Nanobody mutations at a helical site on DegU

A binder for this site must cover exposed leucine, methionine and valine side chains while accommodating the polar and charged groups among them, which are costly to bury without a partner. The target is the transcriptional regulatory protein DegU from Firmicutes bacterium ADurb.BinA052, and the binder is a nanobody, numbered sequentially along its chain. All structures and outcomes here are model predictions, untested by experiment.

Target sequence: MSRTRVIIADDRREVRSGLRAVLEEEQARFVIIEAADLRQLMSQLQHLCVDLVLLDWELGPISGRDILAMLKGVCPSTRVVALSARPEARSSALASGATAFVLKADCVEAVLTAVRSAMGSRGDDQWKEGMR

Starting nanobody: QVQLVESGGGLVQPGRSLRLSCAASGYDVSNSFLAWYRQAPGKQRELVASIFDNGRTYYADSVKGRFTISRDNGKNTVYLQMNSLKPEDTAVYYCNVDYGEYWGQGTQVTVSS

This is the structural model for those sequences.
Amino acid sequence: MSRTRVIIADDRREVRSGLRAVLEEEQARFVIIEAADLRQLMSQLQHLCVDLVLLDWELGPISGRDILAMLKGVCPSTRVVALSARPEARSSALASGATAFVLKADCVEAVLTAVRSAMGSRGDDQWKEGMR
Amino acid sequence: QVQLVESGGGLVQPGRSLRLSCAASGYDVSNSFLAWYRQAPGKQRELVASIFDNGRTYYADSVKGRFTISRDNGKNTVYLQMNSLKPEDTAVYYCNVDYGEYWGQGTQVTVSS
Repeated sequence: MSRTRVIIADDRREVRSGLRAVLEEEQARFVIIEAADLRQLMSQLQHLCVDLVLLDWELGPISGRDILAMLKGVCPSTRVVALSARPEARSSALASGATAFVLKADCVEAVLTAVRSAMGSRGDDQWKEGMR
Repeated sequence: QVQLVESGGGLVQPGRSLRLSCAASGYDVSNSFLAWYRQAPGKQRELVASIFDNGRTYYADSVKGRFTISRDNGKNTVYLQMNSLKPEDTAVYYCNVDYGEYWGQGTQVTVSS
């Protein structure tokens, strides 16, 4: 009943598969939806707002800042963890309203830490313990 | 061949209004995502307003309450009504269809006293 709905938005299948595997280790605490492009992402959000989006900051074809702005306009309560291969994207992503930022080169622990931080601002202590 | 033609730009005083139009040909926009972007000199292009095929809209904070995006599917056209214009709204305004798939040539809006 209290499962977290997550969209993984990245154009690379291998990245989405890796992120799915990371989240699935949390004892089915997530309902995971994948989006390979901006159109799929926005179509899903128009259908049902989710709790969390793992957003490739370079998803395209428009900037991550503009994608995040649209996302928050449609689903204001949805939290966003931005992912990028570029460390210099961190400040822009956070200033645009991303709840957390992860370098794609970072390890599984960095992804889980960012997800926990984003969900922790919602006060869900139970899944935080599962992620340690 | 897809063409997007913006019109309605110009020079206006602060506080006045303009209505931008973007007429599409060669592509039916009835079920498309439609948006207006703007680019001021020396700045990156930024999203101003968008309207989804289901009618939901989004507005940048800097224009919320002043600008209204709308569509007329019978005319294959998207509009941007810009009220209470400020000097900060000075930019080239671009029509966009389907998340960057198609772009217009742009129309200049200049707000100056």

At the start, the binder's Phe33 in CDR1 lies on target Met70. In CDR2, Phe52 meets target Gln46 and Val74, Arg56 meets Val74, and Tyr58 meets Ala69. Tyr99 in CDR3 covers target Leu38 and Met42, while framework Tyr37 and Leu47 touch target Ile62 and Asp66 respectively. This design is the first running best.

According to the prediction, the mutant combining Asn31Asp, Asn54Asp, Arg56Gln and Glu101Lys binds worse than the running best. Of the four original residues, only Arg56 has a steady contact, with target Val74. The mutant has no reliable pose, and the loss cannot be assigned to any one mutation.

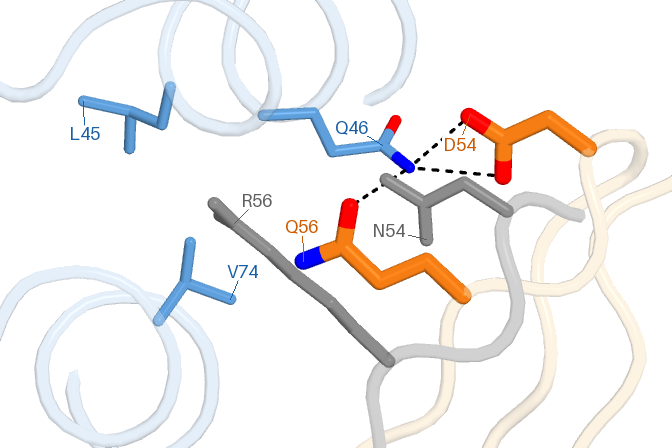
Arg56Gln and Asn54Asp beside target Leu45, Gln46 and Val74, with old side chains gray, new ones orange and target residues blue. In every panel, a dashed line is a polar contact in that particular model; the text counts only contacts that most of the models share.

The Tyr58Ile mutation is predicted to boost affinity. Where tyrosine rests on target Ala69, isoleucine reaches Gly73 and Val74, and packing against target Asp66 passes from the binder's Leu47 to Tyr37. A compact, branched hydrocarbon probably suits the helix surface left open by glycine. This mutant becomes the running best.

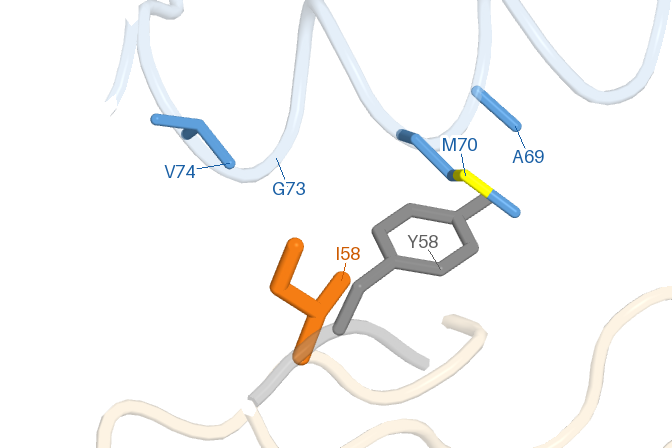
Tyr58Ile with target Ala69, Met70, Gly73 and Val74.

In silico, Asp53Pro should lower affinity sharply. This CDR2 aspartate only grazes target Gln46, yet the mutant has no dependable pose. Proline removes a backbone NH and restricts the loop's shape, either of which may matter more than that faint contact suggests.

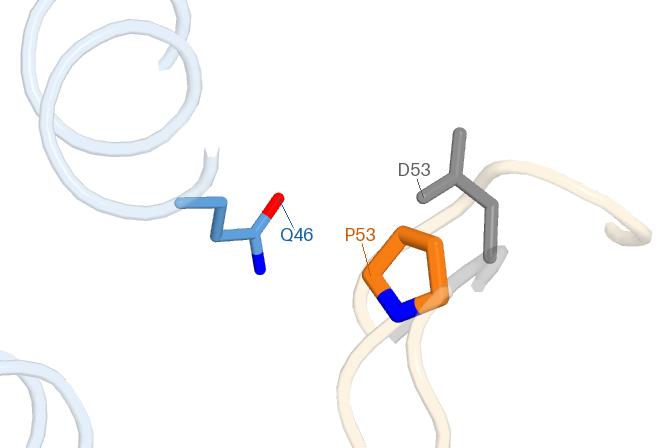
Asp53Pro with target Gln46.

The binder with Asp98Gly should bind far less avidly than the running best. Asp98, in CDR3, has no steady target contact at this stage, and the mutant's placement is uncertain, so the contacts do not explain the loss.

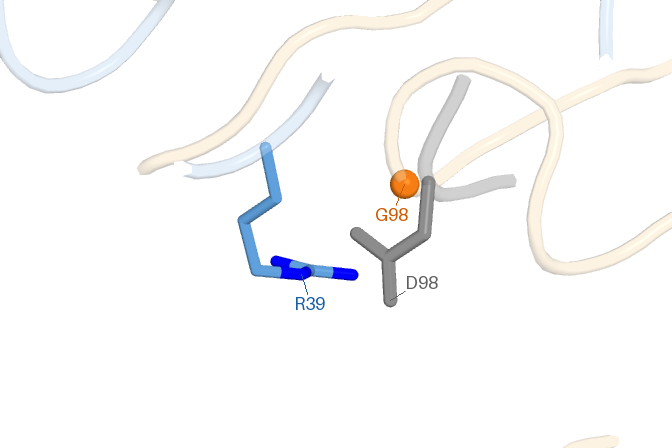
Asp98Gly with target Arg39.

With Ser32Asp, Phe33Ala, Phe52Val and Asn54Asp together, the predicted grip is far tighter than before. Position 32 stays out of contact, and Ala33 gives up target Met70. Val52 keeps target Gln46 and Val74 but leaves Met42. Asp54 now packs against target Gln46 and hydrogen-bonds to it through its backbone, while Asp53 bonds to it through both backbone and side chain. The binder's Leu47 also regains its packing on target Asp66. Removing two bulky rings may let CDR2 settle around the glutamine, though no single mutation can be credited. All four carry forward in the new running best.

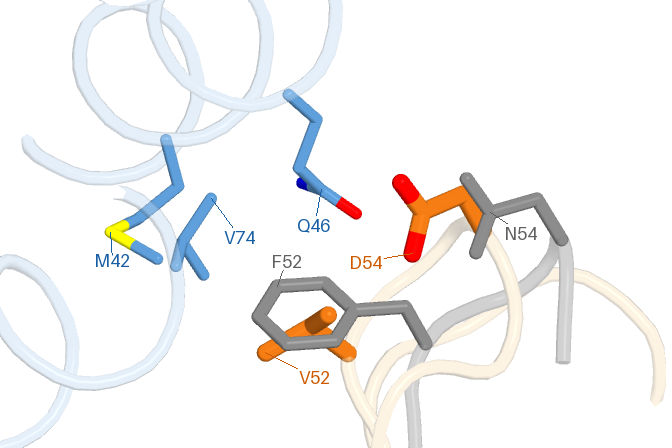
Phe52Val and Asn54Asp with target Met42, Gln46 and Val74.

The mutant carrying Asn31Asp, Ala33Phe, Val52Phe and Arg56Gln is predicted to bind far worse than the running best. The restored rings recover target Met70 and Met42, but the backbone bonds from Asp53 and Asp54 to target Gln46 disappear. Gln56 still touches target Val74 but lacks arginine's hydrogen bonds to the backbone of Gln46 and Val74. Position 31 remains out of contact. Added hydrophobic packing seems a poor exchange for this polar network.

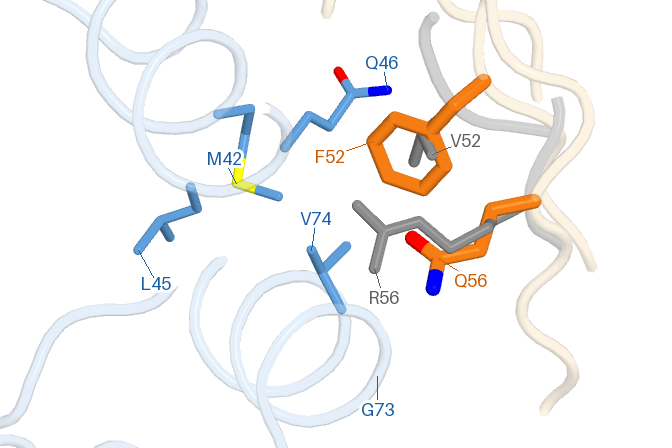
Val52Phe and Arg56Gln with target Met42, Leu45, Gln46, Gly73 and Val74.

The Tyr99Asp mutation severely compromises predicted affinity. In the running best, Tyr99 packs against target Leu38, Arg39, Met42 and Met70 and hydrogen-bonds to Gln46. The mutant has no credible pose, plausibly because a short, charged side chain can neither cover that largely oily patch nor reach across it.

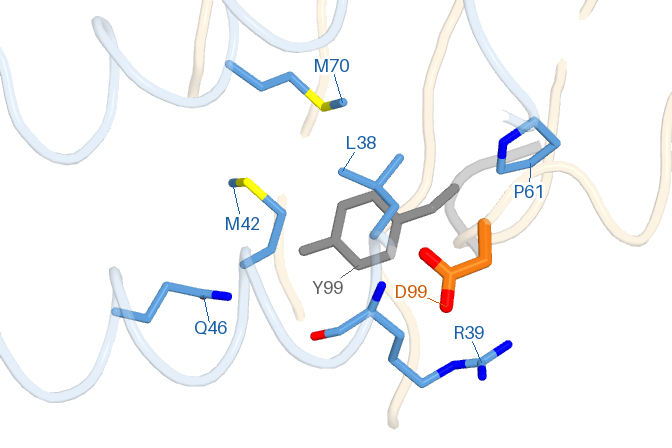
Tyr99Asp, overlaid on the earlier design's pose, with target Leu38, Arg39, Met42, Gln46, Pro61 and Met70.

In silico, Tyr99Phe should reduce affinity greatly. Phenylalanine keeps the ring and lacks only the hydroxyl, yet the model cannot place the mutant with confidence. This suggests that the hydrogen bond to target Gln46 matters and that ring packing alone is insufficient.

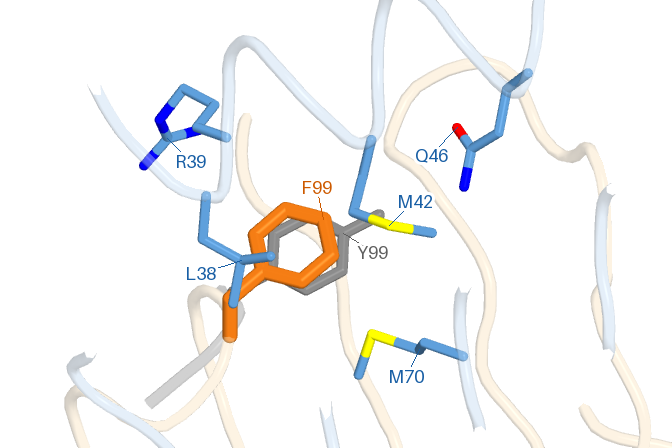
Tyr99Phe with target Leu38, Arg39, Met42, Gln46 and Met70.

The binder with Asp98Tyr should bind much less avidly than the running best. In the current design Asp98 forms a salt bridge with target Arg39, which a neutral ring cannot reproduce, and the mutant has no settled pose. Together with the glycine result, this suggests a preference for a small acid here.

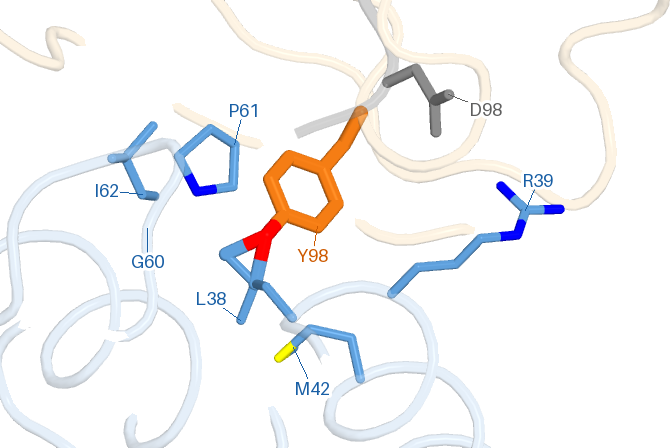
Asp98Tyr with target Leu38, Arg39, Met42, Gly60, Pro61 and Ile62.

With Asp54Asn, Arg56Ser, Ile58Thr and Asp98Tyr, the modelled grip is looser than before. The pose shifts, and Tyr98 trades the salt bridge for packing on target Leu38, Ile62 and Met70. Asn54 keeps its contacts with target Gln46, Ser56 loses arginine's hydrogen bonds, and Thr58 moves from target Met70 and Gly73 to Ala69. The binder's Asn31 and Tyr37 gain hydrogen bonds to target Arg39 and Asp66, but Tyr99 loses its bond to Gln46 and Leu47 its bond to Asp66. The rearrangement may explain why this mutant suffers less than Asp98Tyr alone.

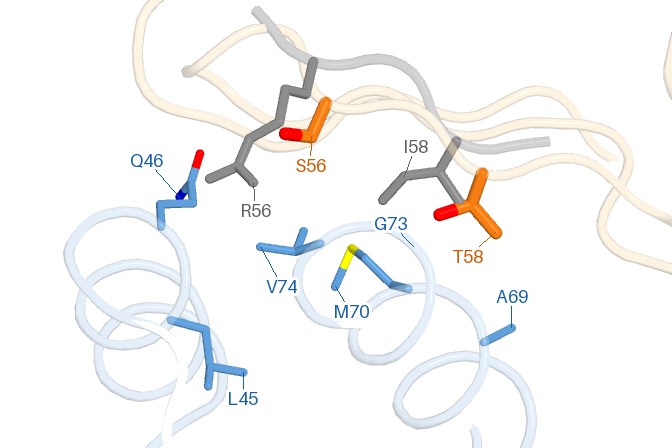
Ile58Thr and Arg56Ser with target Leu45, Gln46, Ala69, Met70, Gly73 and Val74.

According to the prediction, the Asp54Phe mutant binds far worse than the running best. Phenylalanine only brushes target Gln46, and the backbone hydrogen bond is gone. Asp53 gains packing on that glutamine, but Val52 loses target Val74. Since asparagine kept the bond in the preceding mutant, it may depend more on a small polar side chain than on charge.

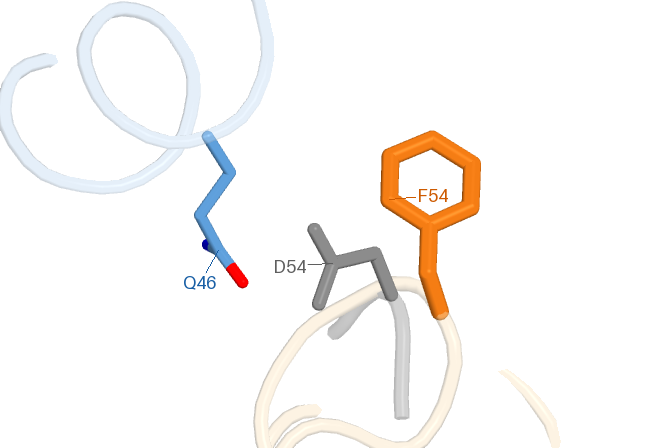
Asp54Phe with target Gln46.

The Asp53Ser mutation is expected to compromise affinity. Serine retains a side-chain hydrogen bond to target Gln46, but positions 53 and 54 both lose their backbone bonds to it, and Val52 again leaves target Val74. Aspartate probably helps hold the loop in shape, which would also fit the proline result.

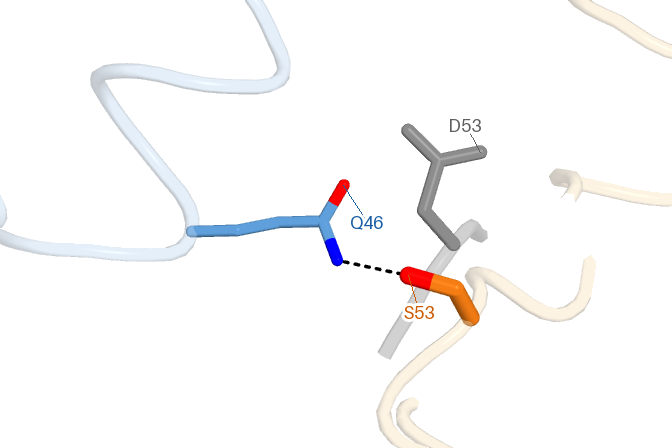
Asp53Ser with target Gln46.

In silico, Asp53Glu, Arg56Tyr, Ile58Thr and Tyr99Lys together should lower affinity steeply. No reliable pose emerges. Three of the replaced residues hydrogen-bond to target Gln46, and lysine would bring a positive charge near target Arg39, so several causes are possible.

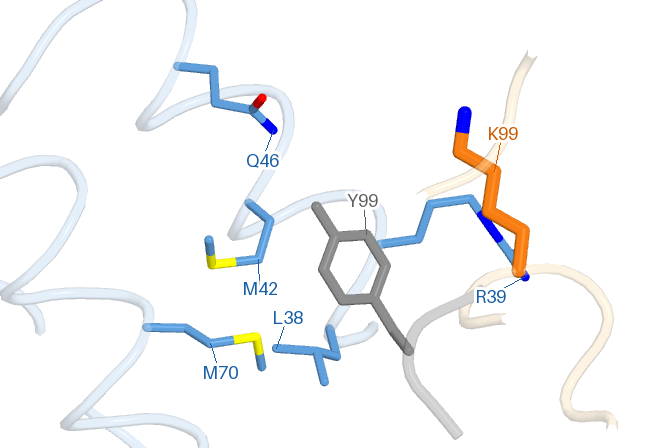
Tyr99Lys, overlaid on the earlier design's pose, with target Leu38, Arg39, Met42, Gln46 and Met70.

The binder with Val52Ala, Asp98Tyr, Tyr99Glu and Gly100Asn should bind far less avidly than the running best. Its placement is uncertain. Alanine offers less surface to target Val74, and asparagine adds bulk where glycine skims target Pro61 and Ile62, but losing both Asp98 and Tyr99 could be explanation enough.

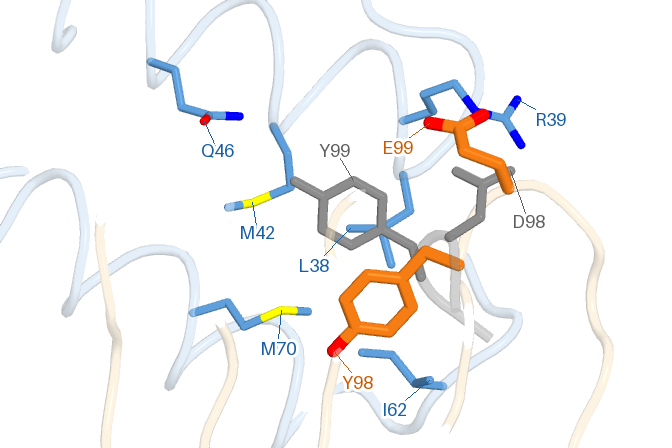
Tyr99Glu and Asp98Tyr, overlaid on the earlier design's pose, with target Leu38, Arg39, Met42, Gln46, Ile62 and Met70.

With Asp54Thr, Arg56Met, Asp98Tyr and Tyr99Gln, the computed grip is much looser than before. The model finds no convincing pose. Methionine cannot supply arginine's hydrogen bonds, and glutamine offers polarity without tyrosine's broad ring, although their effects cannot be separated from the other two mutations.

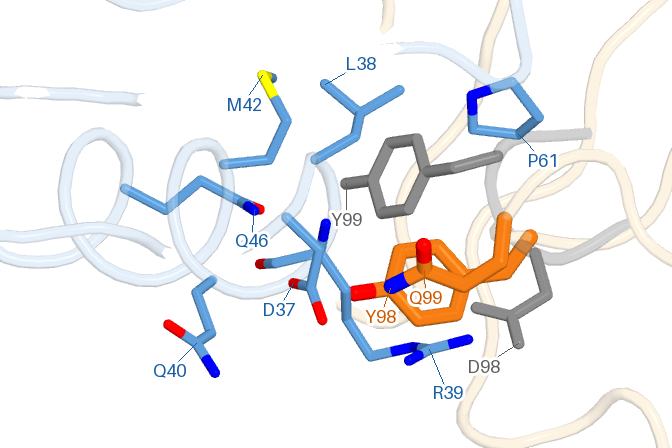
Tyr99Gln and Asp98Tyr, overlaid on the earlier design's pose, with target Asp37, Leu38, Arg39, Gln40, Met42, Gln46 and Pro61.

The mutant with Val52Thr, Asp54Tyr, Ile58His and Tyr99Leu is predicted to bind far worse than the running best. It too lacks a dependable pose. Two hydrophobic CDR2 residues become polar, position 54 again receives a ring, and leucine cannot hydrogen-bond to target Gln46. Any of these could contribute.

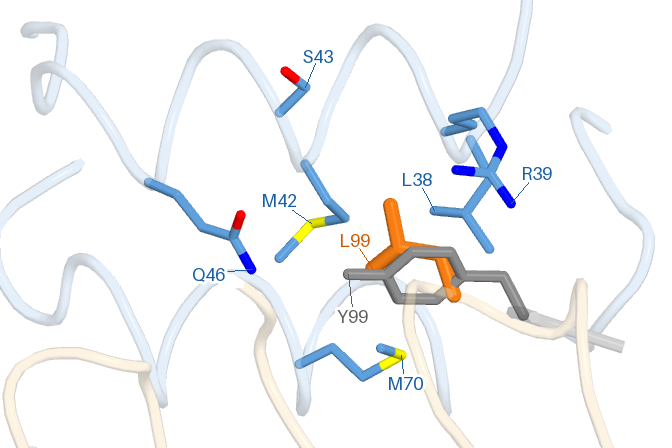
Tyr99Leu with target Leu38, Arg39, Met42, Ser43, Gln46 and Met70.

The best design overall carries Ser32Asp, Phe33Ala, Phe52Val, Asn54Asp and Tyr58Ile. It is predicted to bind far better than the start, with a confidently modelled interface.

Final nanobody: QVQLVESGGGLVQPGRSLRLSCAASGYDVSNDALAWYRQAPGKQRELVASIVDDGRTIYADSVKGRFTISRDNGKNTVYLQMNSLKPEDTAVYYCNVDYGEYWGQGTQVTVSS

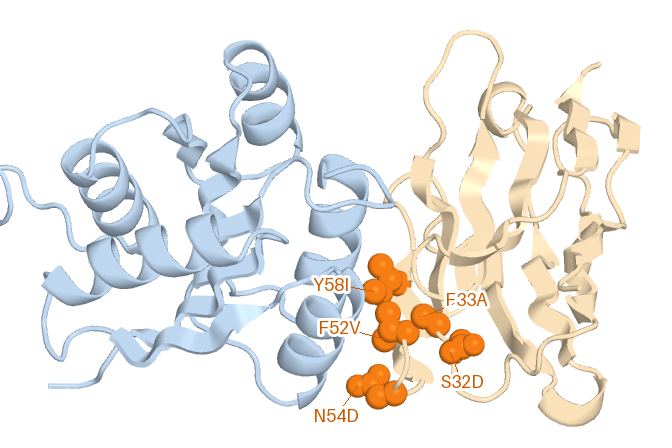
The final complex, with the target pale blue, the binder pale orange and side chains that differ from the start as orange spheres.

The predictions favor a binder that surrounds target Gln46 with hydrogen bonds, from Asp53, the backbone of a small polar residue at 54, Arg56 and Tyr99. Position 99 appears to need both a ring for the target's Leu38, Met42 and Met70 patch and a hydroxyl, with Asp98 alongside to pair with target Arg39. Compact hydrophobic residues, Val52 and Ile58, suit the target helix bearing Met70, Gly73 and Val74. In the framework, Tyr37 and Leu47 cover target Ile62, Asp66 and Met70, and the binder's Glu46 pairs with target Arg65, though none of these three was varied. The predictions argue against replacing Asp53, Asp98 or Tyr99, placing a ring at 54, or restoring the phenylalanines at 33 and 52 while giving up Arg56.